Side-chain swaps in an antibody against an exonuclease domain-containing protein

The starting design is an antibody Fv modelled against an exonuclease domain-containing protein.

Target: MDRRATVGGHAGLLNVIDLEATCWDGQPPPGEVSEIVEIGLAVVDLDARERVGRHRILVRPTRSRVSAFCTELTGITQAEADRGVSLARACDTLVREHGAGARPWASWGDYDRKQFVRQCAADGVPYPFGHPAERAHTNAKAVFTEAHGLRRRPGMAQALEIAGLPLAGRHHRGVDDAWNIAALVLRLADRDAWPGSC

Starting design: VH: EVQLVQSGAEVKKPGESLKISCKGSGYDDNNYWIAWVRQMPGKGLEWMGMIKMLNLVIRYSPSFQGQVTISADKSITTAYLQWSSLKASDTAMYYCARVYFSKSLFEQYWGQGTLVTVSS VL: DIVMTQTPLSSPVTLGQPASISCRSSQSLLLYKGDNRLSWLQQRPGQPPRLLIYKADDRASGVPDRFSGSGAGTDFTLKISRVEAEDVGVYYCMQSSPMRLTFGGGTKVEIK

Predicted complex (target, then binder):
Amino acid sequence: MDRRATVGGHAGLLNVIDLEATCWDGQPPPGEVSEIVEIGLAVVDLDARERVGRHRILVRPTRSRVSAFCTELTGITQAEADRGVSLARACDTLVREHGAGARPWASWGDYDRKQFVRQCAADGVPYPFGHPAERAHTNAKAVFTEAHGLRRRPGMAQALEIAGLPLAGRHHRGVDDAWNIAALVLRLADRDAWPGSC
Amino acid sequence: EVQLVQSGAEVKKPGESLKISCKGSGYDDNNYWIAWVRQMPGKGLEWMGMIKMLNLVIRYSPSFQGQVTISADKSITTAYLQWSSLKASDTAMYYCARVYFSKSLFEQYWGQGTLVTVSS
Amino acid sequence: DIVMTQTPLSSPVTLGQPASISCRSSQSLLLYKGDNRLSWLQQRPGQPPRLLIYKADDRASGVPDRFSGSGAGTDFTLKISRVEAEDVGVYYCMQSSPMRLTFGGGTKVEIK
């Protein structure tokens, strides 16, 4: 049983994350940069083969405002974002409540990992996920693409169709995306295609 | 199954008013837009405007702002396109389309079209 | 204001041979997560438009795998690997955003 990377403090559990961030139709206004406004988290128990947690953390941007474009794309309003916690508090929640410091995590693509790296560095916030040498992050899109022999990496909605899974949560919030990605992870684990699963 | 059914073909004279409809079925949320698209004879597709069914926010193409009125009735899942005074140059096929802009869903469904003929 | 430019305007193709259609946007269509808000539509003679490709390279449900999309940012391509008689029609690129839709001018695909 090859589970050393997944057993560091939270046996068989995986954090599946999908971010939403401030964004624009084109370039951001002068002085503004893209910032996390929502962390969607689905917790997967790889041993039990089920999704066991579903969490949403709103994050307040400090260097950008939520544009009309962003609200239409993400469903997150400026008022909603204003009620979010700081990035520091959000990362602390990931560590203290969801074991992010030791628990492996996944996302659909590399964007979410890169956004955490960039924004934690810019804000002086400790990066919440495990030591880089432990390779805590898995790109679920890449794993799915290889497992199905695809020539191109599919978006989440196309991947659900390929896997024969429904699209849950039609309101398009980040937590719903994390939930759907977690369903894809479980399907990959059932095929013995998820790294570290048996 | 998602369906968009448009009202039937219209033959009108210049100066007359017209309201055409696009009725949706086969879905149970309103978090989508209905777009109106003009296709003049032998020409390409032109976006006229769109309405979000959830909150009835309307966006017009600059080329059509003030030329048409877009509206909807949520209770019957129907969007409308109206002219107060038709011109011969309004002769075209008019399509409605259901469009999602969310990163999770980018599906589109198109109505069958409504042919509008305006002749003197 | 976004301008979408398609080339060629007409693409006569021998049955069974490939076709390639280009679309250029006057501004980047790249979203913050790396997705491109570029779709490809097919309009067969006498029919409404039909979604083929979304996010630049994701095939819509029921679309044959001979259709493929590629590109990012401002330059996009639709390819048909082996043109069939049913592929005759006009193909449009389209950018979509919560603020507006913009269509390319269209490319007519014909069997020669």

Every structure and outcome here is computed, and none has been confirmed by experiment. H: and L: mark the antibody's heavy and light chains, each numbered sequentially; unprefixed residues belong to the target.

The antibody points H:Lys103 and L:Lys33 into an acidic cluster formed by Asp18, Glu20 and Asp177. Light-chain loops gather around Phe69, H:Trp33 and H:Lys52 meet Glu72, and the third heavy-chain loop rests against His172. Each step is compared with the reference, the best design so far.

1. Problem: L:Tyr32 hydrogen-bonds to Glu20 and lies against Ala21, Cys23, Leu73 and Tyr111. What is the call on L:Y32W: keep, cut or indifferent? Solution: Indifferent; predicted binding is flat, so the reference stands. Tryptophan touches Leu19, Glu20, Ala21 and Cys23 without the hydrogen bond, while L:Lys33 trades Glu20 for Asp112. A large ring seems to serve even without the hydroxyl.

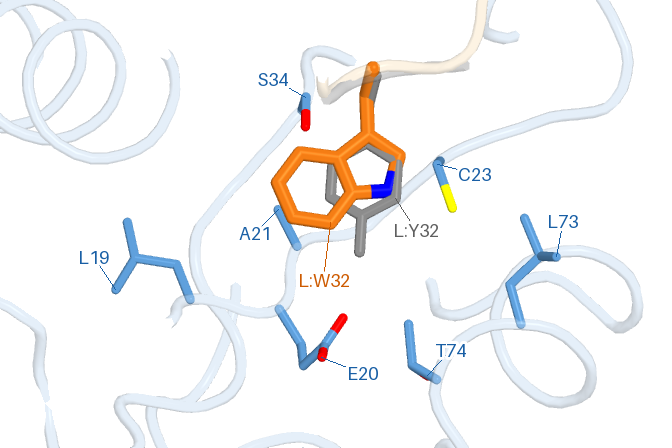
L:Y32W, with the old side chain gray, the new one orange, and target residues including Glu20, Ala21 and Cys23 blue. Here and below, any dashes link polar atoms that lie close in one sampled model; the description keeps to bonds found in a majority of the models.

2. Problem: Beside L:Tyr32 and its bond to Glu20, L:Lys33 forms salt bridges with Asp18 and Glu20, hydrogen-bonds to the Leu19 backbone and touches Tyr111. How does predicted affinity change with L:Y32H plus L:K33Q? Solution: It falls, and both swaps are dropped. Glutamine retains Leu19 and Tyr111 but forms no salt bridges, and histidine loses Glu20 and Leu73. The missing charge is a plausible cause, though the two effects cannot be separated.

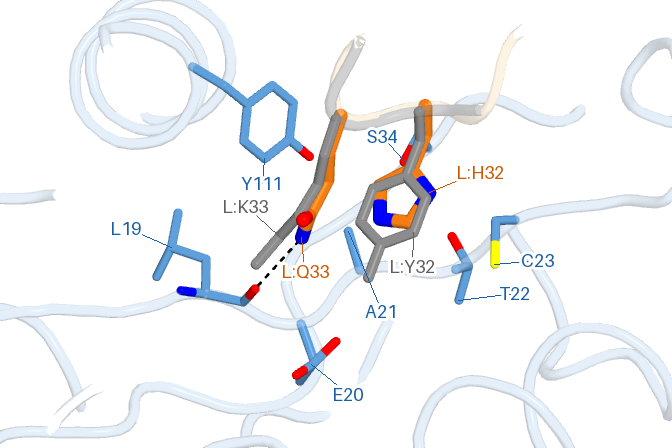
L:Y32H and L:K33Q beside target Leu19, Glu20, Ala21, Cys23 and Tyr111.

3. Problem: H:Asp29 only grazes Arg170. If the antibody carried H:D29Y, would its predicted binding get stronger? Solution: No, it stays about the same, and the reference is unchanged. Tyrosine settles against Arg170, but that extra contact apparently adds little.

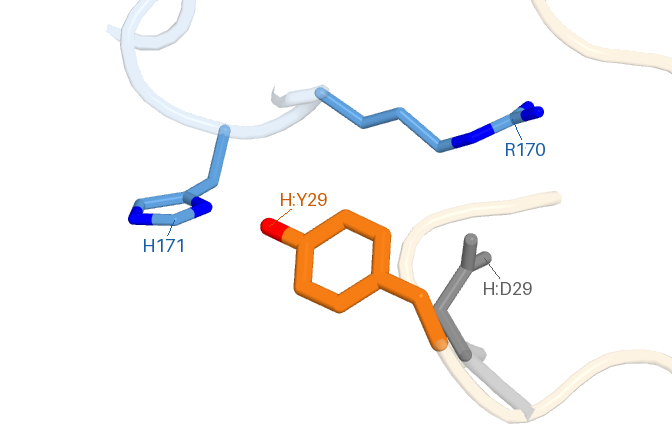
H:D29Y near target Arg170 and His171.

4. Problem: H:Trp33 rests on Glu72, and H:Phe101 brushes Leu73. Does H:W33F with H:F101Y weaken or strengthen modelled binding? Solution: Neither; it is steady, and the pair is set aside. The smaller H:Phe33 scarcely reaches Glu72, H:Tyr101 skims Arg173, and L:Lys33 loses its salt bridge to Glu20. Both positions remain aromatic, which may explain the tolerance.

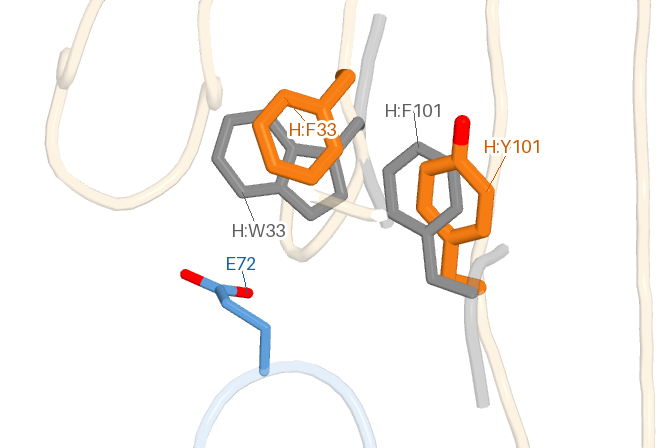
H:W33F and H:F101Y with target Glu72.

5. Problem: H:Lys103 forms salt bridges with Asp18, Glu20 and Asp177. Could H:K103S boost predicted affinity? Solution: Yes, it is expected to, and this design becomes the reference. Serine gives up the salt bridges but hydrogen-bonds to Glu20, and its backbone bonds to the backbone of Leu73. With L:Lys33 already engaging Asp18 and Glu20, another lysine may crowd the site, whereas a small polar residue may let the loop settle.

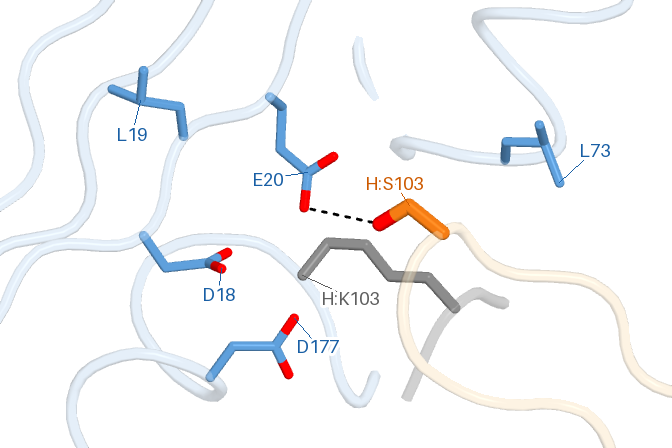
H:K103S among target Asp18, Glu20, Leu73 and Asp177.

6. Problem: H:Asp29 now sits at the edge of contact with Arg170 and His171. Is H:D29S one to keep, one to cut, or indifferent? Solution: Indifferent; computed binding is level, and aspartate stays. Serine makes no lasting target contact. Elsewhere, H:Tyr100 bonds to Arg173, H:Glu107 pairs with Arg170 and L:Tyr32 meets Leu73, while H:Leu105 leaves His172. The aspartate probably contributes little that could be lost.

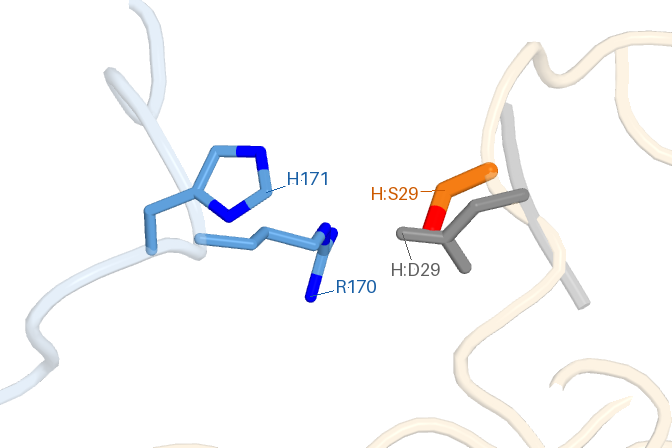
H:D29S near target Arg170 and His171.

7. Problem: L:Lys33 still pairs with Asp18 and Glu20, bonds to the Leu19 backbone and leans on Tyr111. What happens to predicted affinity with L:K33V? Solution: It falls sharply, so lysine stays. Valine holds only Tyr111, and new heavy-chain contacts with Arg170 and Ala157 do not compensate. A short nonpolar side chain can neither donate a hydrogen bond nor offset charge, so it likely leaves the acidic cluster covered without a positive partner.

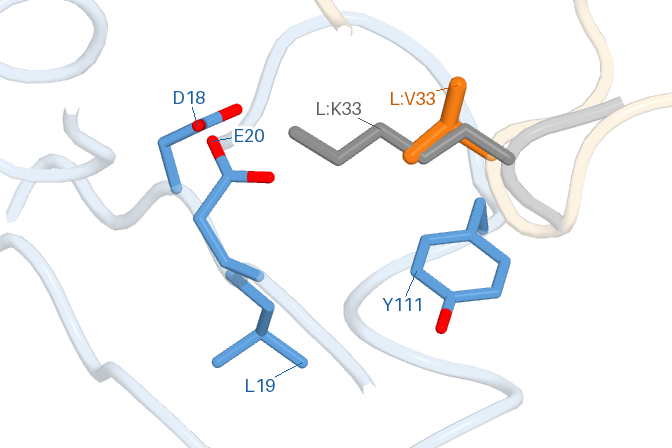
L:K33V with target Asp18, Leu19, Glu20 and Tyr111.

8. Problem: H:Tyr100 hydrogen-bonds to the His171 backbone and lies against His172. With H:Y100R, would modelled binding get stronger? Solution: No, it weakens instead, and the swap is discarded. Arginine finds no stable partner on the target. H:Ser103 also loses its bond to Glu20 and H:Leu105 leaves His172, although L:Leu31 gains Leu73. The ring may help seat this loop, and a positive charge may be unwelcome near Arg170 and Arg173.

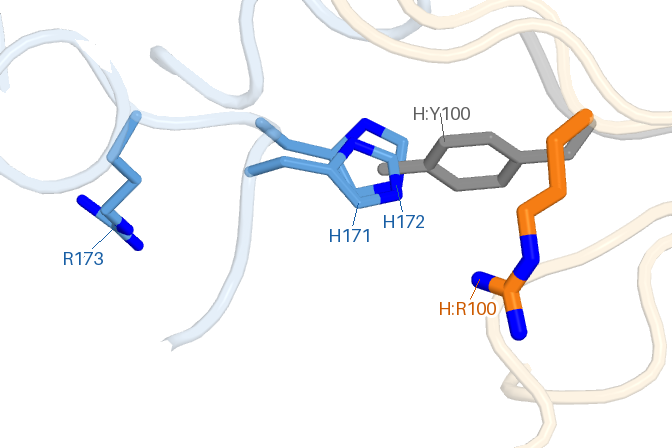
H:Y100R beside target His171, His172 and Arg173.

9. Problem: H:Asp29 lightly touches Arg170 and His171, and L:Ser97 rests on Phe69. Do H:D29E and L:S97N together weaken or strengthen predicted binding? Solution: They strengthen it, and both enter the reference. The longer glutamate forms a salt bridge with Arg170, while asparagine keeps Phe69 and hydrogen-bonds to Asp25. L:Pro98 gains Leu73, though L:Arg59 comes close to the like-charged Arg152. Added reach could help at either position, but neither swap is tested alone.

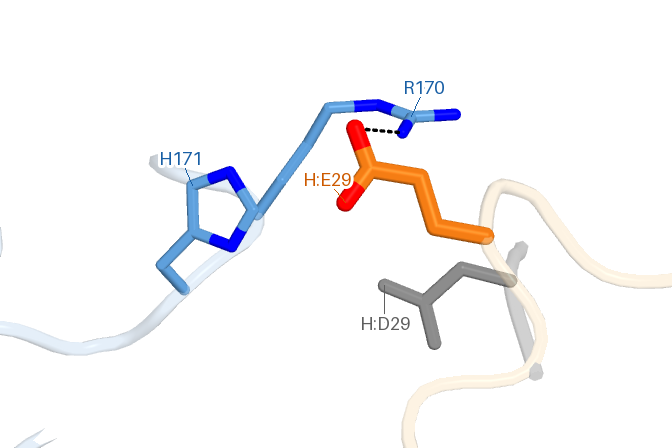
H:D29E near target Arg170 and His171.

10. Problem: L:Arg37 makes only glancing contact with Asp25. Could L:R37F raise computed affinity? Solution: Yes, it rises, and the swap joins the reference. Phenylalanine nestles against Phe69 and Leu73, so the gain plausibly comes from covering this hydrophobic patch. Arg170 exchanges its salt bridge with H:Glu29 for one with H:Glu107 and meets H:Tyr100, which loses its bond to His171. L:Tyr32 leaves Tyr111 and bonds to the Ala21 backbone.

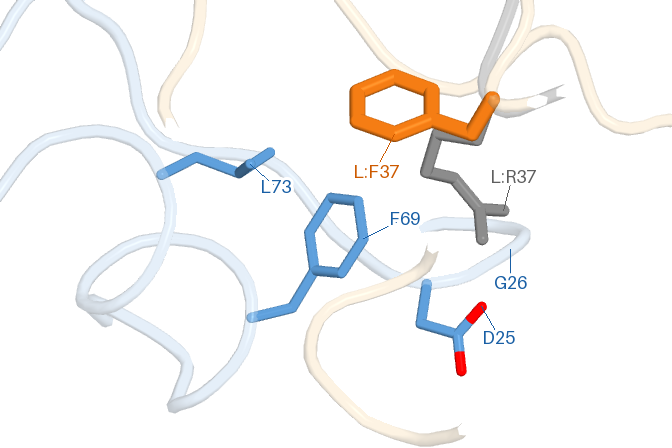
L:R37F with target Asp25, Gly26, Phe69 and Leu73.

11. Problem: L:Lys33 retains its salt bridges to Asp18 and Glu20, along with its Leu19 and Tyr111 contacts. What is the verdict on L:K33R: keep, cut or indifferent? Solution: Indifferent; predicted binding is flat, and lysine remains. Arginine pairs with Asp18 and Asp112 while preserving the Leu19 bond and the Tyr111 contact. Set beside valine and glutamine, this suggests that a long, positive side chain matters more than exactly which acids it meets.

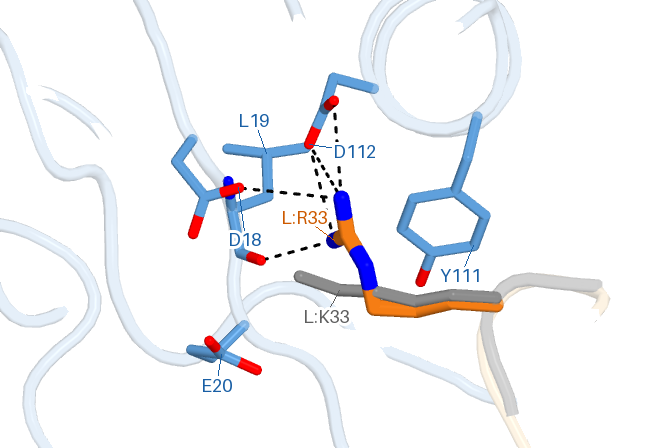
L:K33R among target Asp18, Leu19, Glu20, Tyr111 and Asp112.

12. Problem: H:Phe101 just skims Glu72 and Leu73. How does predicted affinity respond to H:F101I? Solution: It holds steady, as does the reference. Isoleucine touches the same residues just as faintly. H:Leu105 gains Leu167 and Arg173, while H:Tyr100 leaves Arg170 and L:Met99 leaves Asp25. So marginal a contact apparently does not need a ring.

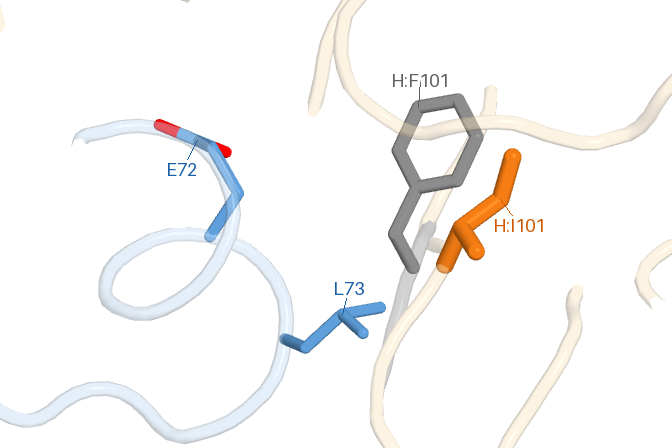
H:F101I beside target Glu72 and Leu73.

13. Problem: L:Asp57 lies against Arg152 and uses its own backbone to hydrogen-bond to it. Would an antibody carrying L:D57S be expected to bind more strongly? Solution: No, predicted binding stays about the same, and the swap is not kept. Serine loses Arg152 and merely brushes Gln158, while Arg170 regains H:Glu29 and loses H:Tyr100. Either the Arg152 contact is worth little or the shifts offset its loss.

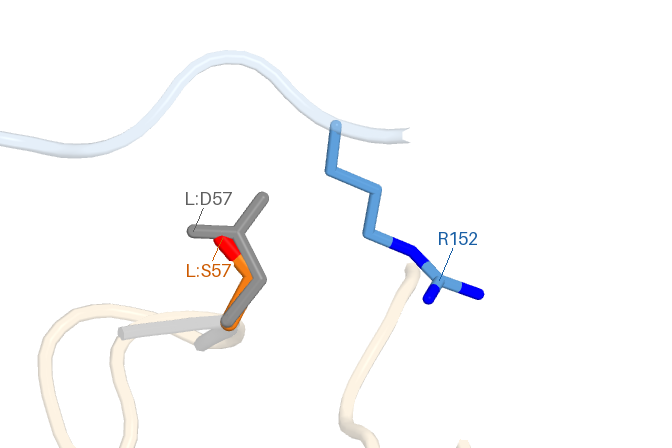
L:D57S beside target Arg152.

14. Problem: H:Tyr27 has no consistent contact with the target. Does H:Y27W weaken or strengthen modelled binding? Solution: Neither; it is steady, and tyrosine stays. Tryptophan also fails to engage the target, which probably explains the lack of effect.

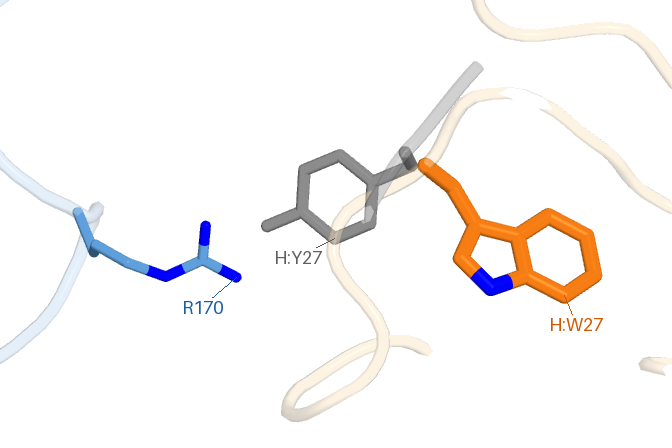
H:Y27W with target Arg170.

The best design is the reference from step 10, carrying H:D29E, H:K103S, L:R37F and L:S97N. It is predicted to bind far better than the start.

Final design: VH: EVQLVQSGAEVKKPGESLKISCKGSGYDENNYWIAWVRQMPGKGLEWMGMIKMLNLVIRYSPSFQGQVTISADKSITTAYLQWSSLKASDTAMYYCARVYFSSSLFEQYWGQGTLVTVSS VL: DIVMTQTPLSSPVTLGQPASISCRSSQSLLLYKGDNFLSWLQQRPGQPPRLLIYKADDRASGVPDRFSGSGAGTDFTLKISRVEAEDVGVYYCMQSNPMRLTFGGGTKVEIK

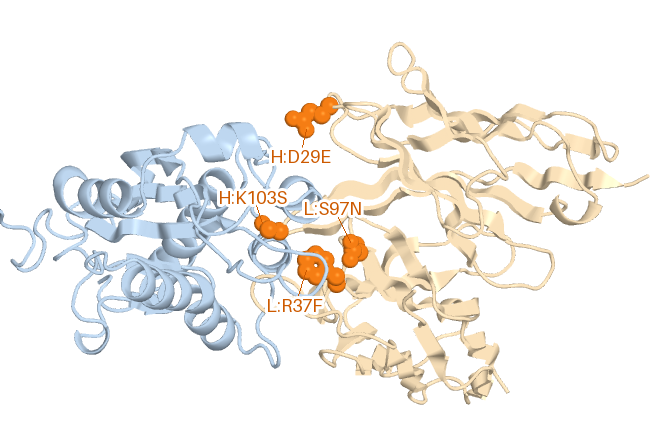
The whole final complex, with the target pale blue, the antibody pale orange and side chains that differ from the start as orange spheres.

At this target's acidic cluster, the predictions favor a long, positive side chain at L:33, either lysine or arginine, with a small polar serine at H:103 and a large aromatic at L:32. Over Phe69 and Leu73 they favor hydrophobic cover from L:Phe37, and along the stretch from Arg170 to Arg173 they prefer tyrosine to arginine at H:100. H:Glu29 and L:Asn97 are favored as a pair, and in the final model they hydrogen-bond to His171 and Asp25, respectively. Other contacts, such as H:Lys52 with Glu72, go untested.

The predictions argue against removing the charge at L:33, but also against assuming that more positive charge is better: lysine at H:103 and arginine at H:100 or L:37 each fare worse than the neutral residue compared with them. The swaps tried at H:27, H:33, H:101 and L:57 leave predicted binding essentially unchanged.